The target is the chemotaxis protein CheW from Noviherbaspirillum, or possibly one domain of it: MDSANSSREASAALSHTPQISPDRAARRARMRDFQTHLVDRMHAARSGADAHVNGLAVVIGGSRYLLDLKQAGEITTVGAITGVPLTADWFLGLSNLRGNLISIIDLARFQGGESTVIEKDSRVVAFAPALGFNCGLLVSRVLGLRNVAEMTLKNPAAAADNPPWLARHYVDQEAQDWTELDLSLITQDSRFLHVGS

The starting binder was a 118-residue nanobody, numbered here sequentially along its chain: QVQLQESGGGLVQAGGSLRLSCAASGYTISNFIMGWYRQAPGKEREFVAAINTGGRTAYADSVKGRFTISRDNAKNTVYLQMNSLKPEDTAVYYCAAFRFGSRIYAYWGQGTQVTVSS

Computed backbone of the complex, before any changes:
Amino acid sequence: MDSANSSREASAALSHTPQISPDRAARRARMRDFQTHLVDRMHAARSGADAHVNGLAVVIGGSRYLLDLKQAGEITTVGAITGVPLTADWFLGLSNLRGNLISIIDLARFQGGESTVIEKDSRVVAFAPALGFNCGLLVSRVLGLRNVAEMTLKNPAAAADNPPWLARHYVDQEAQDWTELDLSLITQDSRFLHVGS
Amino acid sequence: QVQLQESGGGLVQAGGSLRLSCAASGYTISNFIMGWYRQAPGKEREFVAAINTGGRTAYADSVKGRFTISRDNAKNTVYLQMNSLKPEDTAVYYCAAFRFGSRIYAYWGQGTQVTVSS
Repeated sequence: MDSANSSREASAALSHTPQISPDRAARRARMRDFQTHLVDRMHAARSGADAHVNGLAVVIGGSRYLLDLKQAGEITTVGAITGVPLTADWFLGLSNLRGNLISIIDLARFQGGESTVIEKDSRVVAFAPALGFNCGLLVSRVLGLRNVAEMTLKNPAAAADNPPWLARHYVDQEAQDWTELDLSLITQDSRFLHVGS
Repeated sequence: QVQLQESGGGLVQAGGSLRLSCAASGYTISNFIMGWYRQAPGKEREFVAAINTGGRTAYADSVKGRFTISRDNAKNTVYLQMNSLKPEDTAVYYCAAFRFGSRIYAYWGQGTQVTVSS
């Protein structure tokens, strides 16, 4: 499963000369390799081959979130998005994922923050098929897997006003804050369900 | 499942009018947001007009005041009245139907050509 991506990463490390943008091509190849290896690690974690408690780490609106590996599906680059007017501004529109249309959700905007700027590191994290929603989250960056057992759970009383889908909060060993995002609960949120404006 | 068929396109002189129709079959459109999009040669498809299930409308800035979208749920049809046409309006016009929920339904028509001559 990894051979083609490994060879692409090796060939992408050849040059930083800017004449044909080889540095940009090398960066793209490394990001594609990272994404492919992440998918393999997610499969291993879901099957129980990796017994560590892992979350998929992403950046949304400048904040760090953890997604349950049973709820996070495919990770892809941000393709063309067809806007649908008369929908909420956090509903960016529709994109094609392997011949299936999925809705693209700007969670930062959904929470009242600034709209997410789509850049080269931006990704779409699809909801796992078991959730029954053809949706994906626009994230600013995928950081890989994090071992939640190595983090310290914060006192839940301090976050009493959070919606239920911002479930648990952690601090890692570098004093960074993480918020667990429960995709199964966000699909039950009335604002999320009412895309039309 | 839903099939959308546009009609009413053609050649018209600048300043003229056309009325596009989009007939839906296979399902009723009453629960769908209906829209019109257009694509000129060499350009990306762009939004033109939309109408939601409650009759609320939205328009691209380039067509506001000149184009009017409407729907007739009894005839399972959506319309685009295009007045004061400009050569810039020349494009293939596509009807679209969207419904959201746990599943996404999105359907597109085959398109109808509108050509505005000067």

The site was largely hydrophobic. The nanobody's CDR2 and framework lay against a target loop running from T82 to L86, while CDR3 covered the target's V84, F91, L94, I102, F133 and V195.

Every structure and binding outcome here was computed, and none was measured. Each mutant was built on and compared with the template, meaning the best design up to that point.

## Mutant 1: T57Y, F98M, G101E

With T57→Y in CDR2 and F98→M and G101→E in CDR3, the predicted interaction lost strength. F98 had rested on the target's V84 and L94, while the other two positions only grazed CheW. The mutant could not be placed reliably, so any explanation is tentative, but losing an aromatic ring and adding a charge near the target's F133 could both hurt.

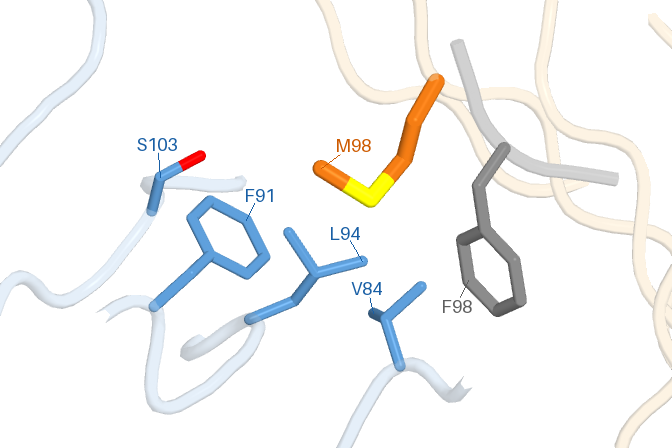
F98→M beside the target's V84, F91, L94 and S103, with the old side chain gray, the new one orange and target residues blue. Throughout, dashed lines are the polar contacts of just the one model drawn; the text counts only contacts that most of the models share.

## Mutant 2: N52D, I104L

If N52→D in CDR2 and I104→L in CDR3 were tested together, they should come out ahead of the template. D52 kept asparagine's contact with the target's L86. L104 still met the target's L94 and I102, but traded polar S103 and N134 for L101, plausibly a better partner for a greasy side chain. The pair became the new template.

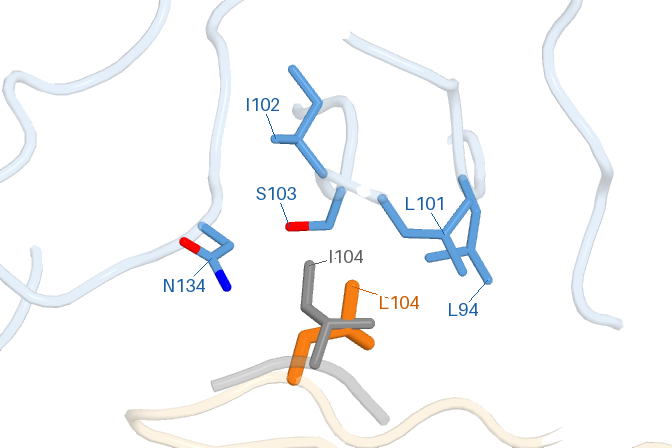
I104→L among the target's L94, L101, I102, S103 and N134.

## Mutant 3: I51V, F100W

I51→V in CDR2 and F100→W in CDR3 may make the binder less potent, the prediction suggested. Position 51 stayed peripheral. F100 had nestled against the target's V84, F91 and V195, whereas tryptophan met V195 and G196. The binder shifted and R56 lost its hydrogen bond to the target's S197, perhaps because the larger ring did not fit.

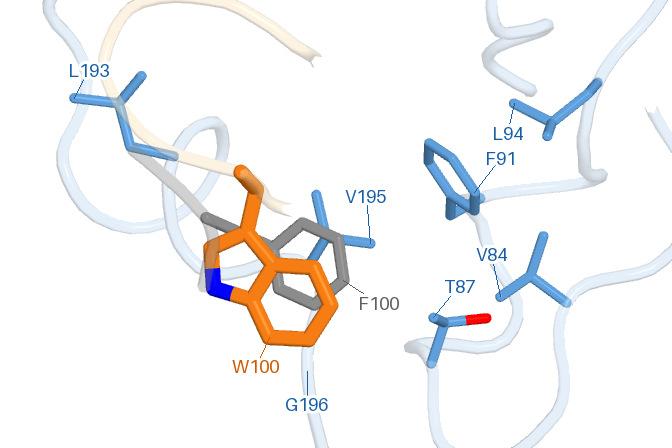
F100→W with the target's V84, F91, V195 and G196.

## Mutant 4: F100Y, S102P, L104P

I'd call the CDR3 trio F100→Y, S102→P and L104→P a big predicted winner. Y100 packed against the target's F91, S103, F133, L193 and V195, and hydrogen-bonded to the backbone of F192. P102 kept serine's contact with the target's F133 and added a backbone-to-backbone hydrogen bond with N134. P104 retained leucine's partners.

The prolines may have stiffened the loop in a useful shape, though no substitution can take sole credit. Despite losing framework Y37's hydrogen bond to the target's G83, this became the template.

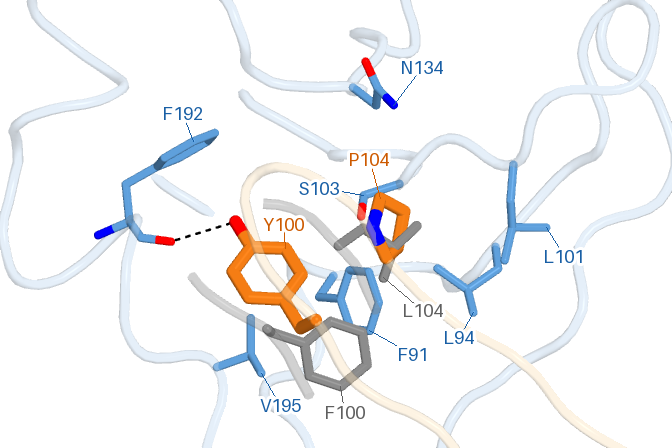
F100→Y and L104→P with the target's F91, L94, L101, F192 and V195.

## Mutant 5: D52N, Y100I, P102G

Combining D52→N in CDR2 with Y100→I and P102→G in CDR3 weakened the modelled interaction sharply. The binder moved, and N52 only brushed the target's L86. I100 exchanged tyrosine's partners for the target's H194, while G102 lost F133 and the bond to N134. Removing the ring and loosening the loop probably undid the fit.

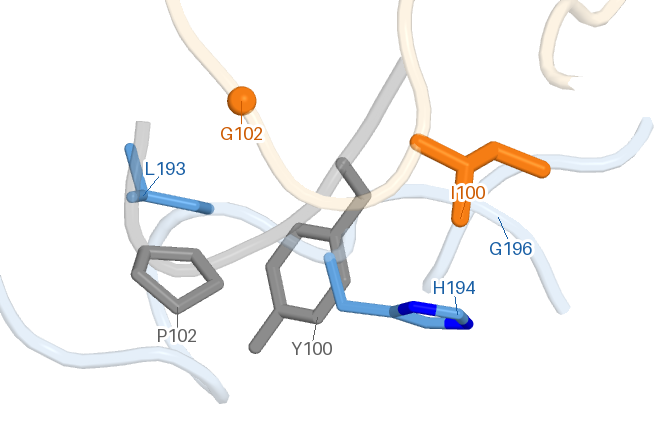
Y100→I and P102→G near the target's L193, H194 and G196, with the old binder laid onto the new pose.

## Mutant 6: I33L, P102F, P104R

I33→L in CDR1, with P102→F and P104→R in CDR3, should come out far behind the template. L33 picked up the target's L86, but the binder shifted. F102 lost proline's bond to the target's N134, and R104 found no stable partner. A long, charged side chain seems ill suited to the target's L94, L101 and I102, where proline had sat.

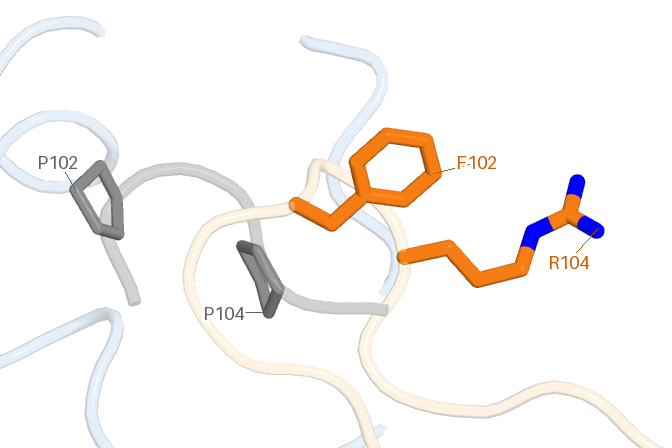
P104→R and P102→F, with the old binder laid onto the new pose and no target residue close enough to draw.

## Mutant 7: D52M, G101M

D52→M in CDR2 and G101→M in CDR3 were predicted to make the binder much less potent. Both added contacts: M52 reached beyond the target's L86 to G196, and M101 met F133, C135, F192 and V195 where glycine had hardly touched. But the binder's Y100 lost F133 and its bond to F192, suggesting that methionine crowded its neighbor.

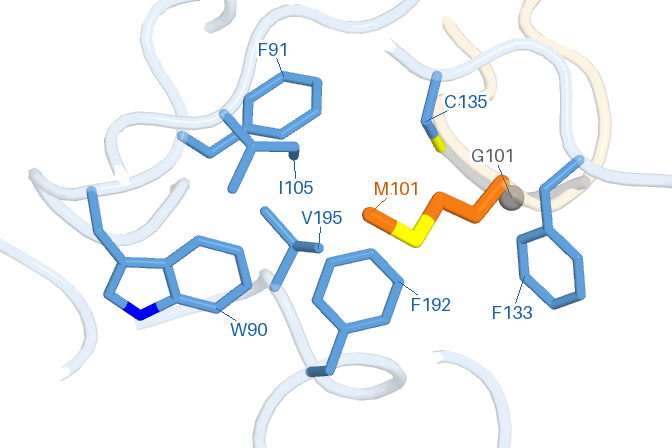
G101→M among the target's F133, C135, F192 and V195.

## Mutant 8: R56I, Y100W

I'd expect R56→I in CDR2 with Y100→W in CDR3 to be a heavy loser. Isoleucine gave up arginine's hydrogen bond to the target's S197. Tryptophan kept only the target's F91 and V195 and, lacking tyrosine's hydroxyl, made no bond to F192. Either loss could have mattered.

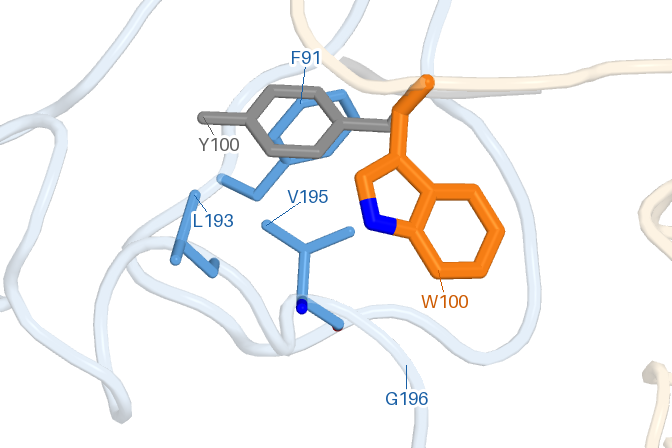
Y100→W near the target's F91, L193, V195 and G196, with the old binder laid onto the new pose.

## Mutant 9: I33F, R56G, P104N

The variant with I33→F in CDR1, R56→G in CDR2 and P104→N in CDR3 lost a great deal of predicted strength. F33 gained packing on the target's L86, T87 and G196, and N104 hydrogen-bonded to L101, S103 and N134. However, G56 lost the bond to the target's S197, and N104 no longer packed on L101 or I102. New polar bonds may not have repaid the cost of displacing water.

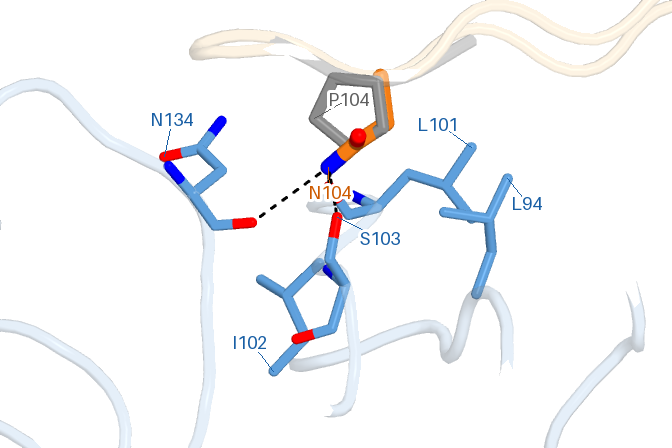
P104→N with the target's L94, L101, I102, S103 and N134.

## Mutant 10: A106L

Put to the test, A106→L in CDR3 would be expected to beat the template. Alanine had barely reached the target's L94, whereas leucine packed against it. The binder's F98 also traded the target's P85 for F91 and L94. The longer side chain apparently completed a hydrophobic cluster, and it was carried forward.

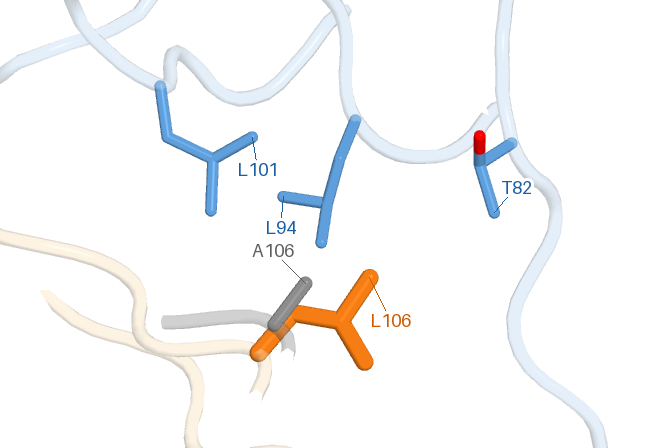
A106→L beside the target's T82, L94 and L101.

## Mutant 11: G101Q

G101→Q in CDR3 may lower potency, according to the model. Glutamine reached the target's F133 and L193, which glycine had left largely alone, but the binder's Y100 again lost F133. This lone substitution suggests that glycine's small size or backbone freedom was worth more than extra contacts.

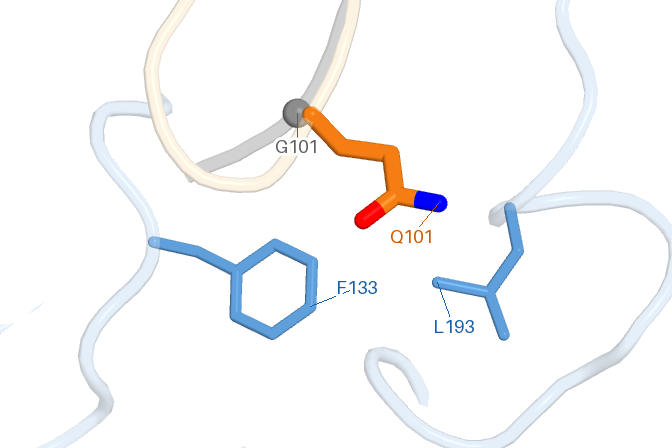
G101→Q near the target's F133 and L193, with the old binder laid onto the new pose.

## Mutant 12: I51D, G101V, R103K

I'd call I51→D in CDR2, with G101→V and R103→K in CDR3, a major predicted loser. K103 settled on the target's N134, which arginine had only skimmed. V101 met the target's F133 and L193, and the binder's Y100 lost F133 once more. D51 stayed peripheral, though a charge at this usually inward-facing position might have disturbed CDR2.

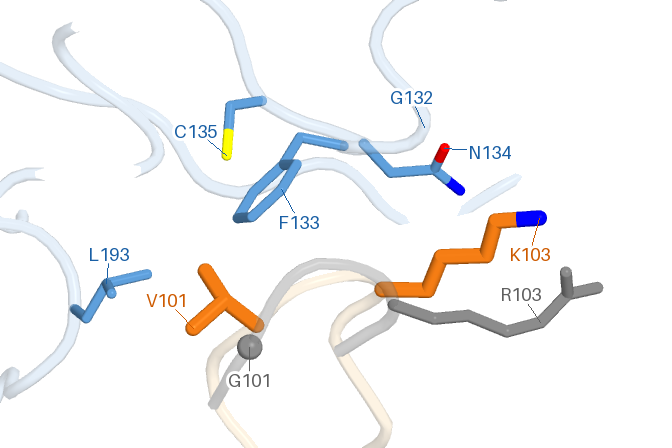
G101→V and R103→K with the target's F133, N134 and L193.

## Mutant 13: D52I, F98R

D52→I in CDR2 and F98→R in CDR3 left the computed interaction far weaker. D52 had touched the target's L86, and F98 had sat among V84, F91 and L94. No trustworthy pose emerged, so the new contacts are unknown, but burying a charge in that cluster would probably be costly.

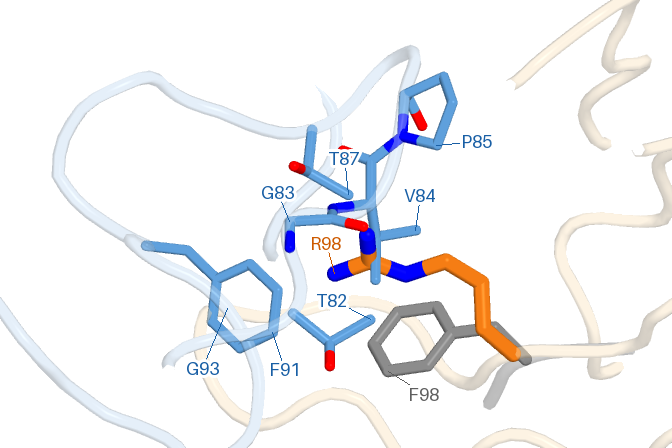
F98→R near the target's V84, P85 and F91, with the variant laid onto the earlier design's pose.

## Mutant 14: R103I, L106I

R103→I and L106→I, both in CDR3, should trail the template by a wide margin. I103 gained packing on the target's N134 and I106 kept L94, while the binder's Y100 lost F133. These modest changes hardly explain so large a drop. Side chains that branch close to the backbone may have strained the loop.

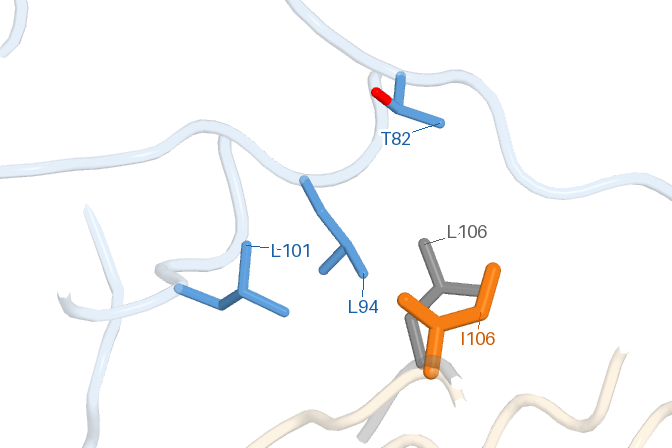
L106→I beside the target's T82, L94 and L101.

## Mutant 15: A50M

A50→M in CDR2 was predicted to cut potency severely. Alanine had sat against the target's P85. Methionine extended to L86 as well, but the binder's D52 lost its own contact there, suggesting too little room for a long side chain.

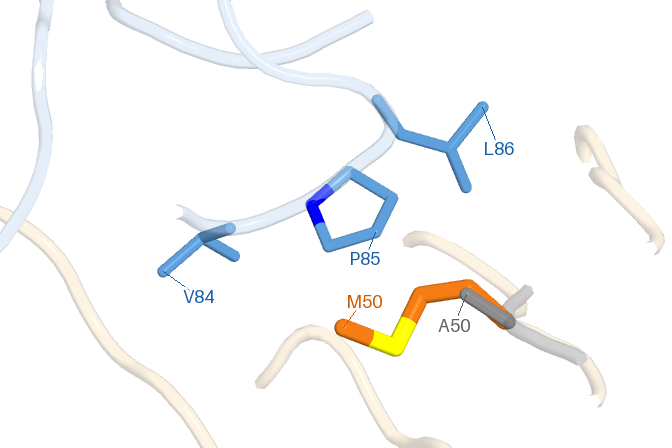
A50→M against the target's V84, P85 and L86.

## Mutant 16: A50K, Y105R

I'd call A50→K in CDR2 with Y105→R in CDR3 a big loser for predicted binding. Position 105 remained marginal. K50 hydrogen-bonded to the backbone of the target's P85 and reached L86, but the binder's D52 lost L86 and Y100 lost F133. As with methionine, crowding seems likely.

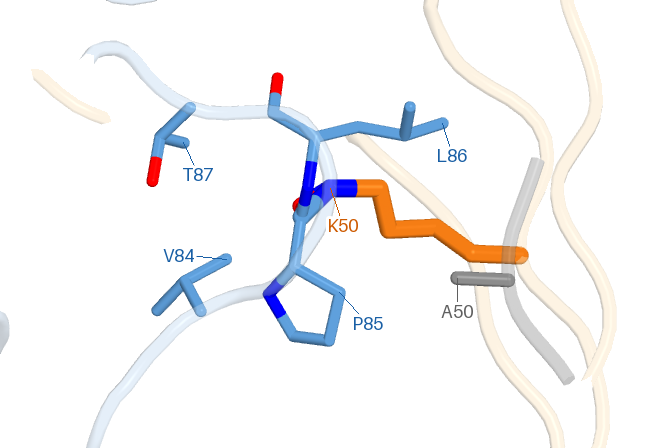
A50→K against the target's V84, P85, L86 and T87.

## The resulting design

Mutant 10 was the best overall, carrying N52→D, F100→Y, S102→P, I104→P and A106→L. It had a confidently modelled interface and was predicted to bind far better than the starting nanobody.

Its sequence was: QVQLQESGGGLVQAGGSLRLSCAASGYTISNFIMGWYRQAPGKEREFVAAIDTGGRTAYADSVKGRFTISRDNAKNTVYLQMNSLKPEDTAVYYCAAFRYGPRPYLYWGQGTQVTVSS

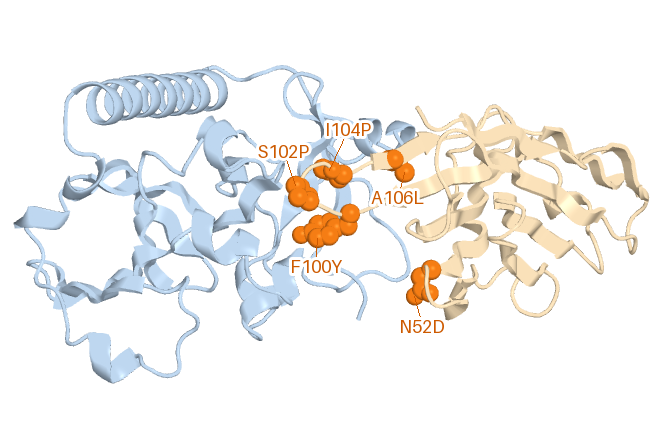
The whole final complex, with the target pale blue, the binder pale orange and side chains that differ from the start as orange spheres.

## What CheW wants from a binder

The predictions favored a closely fitted, hydrophobic CDR3. That meant phenylalanine at 98 for the target's V84, F91 and L94, and tyrosine at 100 to pack among F91, F133, L193 and V195 while bonding to F192's backbone. Prolines at 102 and 104 suited the target's F133 and its L94, L101 and I102 patch, respectively, and leucine at 106 added packing on L94.

Elsewhere, they favored keeping the binder's F47 and a small A50 on the target's P85, D52 and A58 on L86, and R56 bonded to S197.

They disfavored replacing glycine at 101 or putting long side chains at 50. Designs with tryptophan at 100, or arginine at 98 or 104, also fared poorly, though always alongside other substitutions. Extra contacts were generally a poor trade when they displaced the binder's Y100 or D52.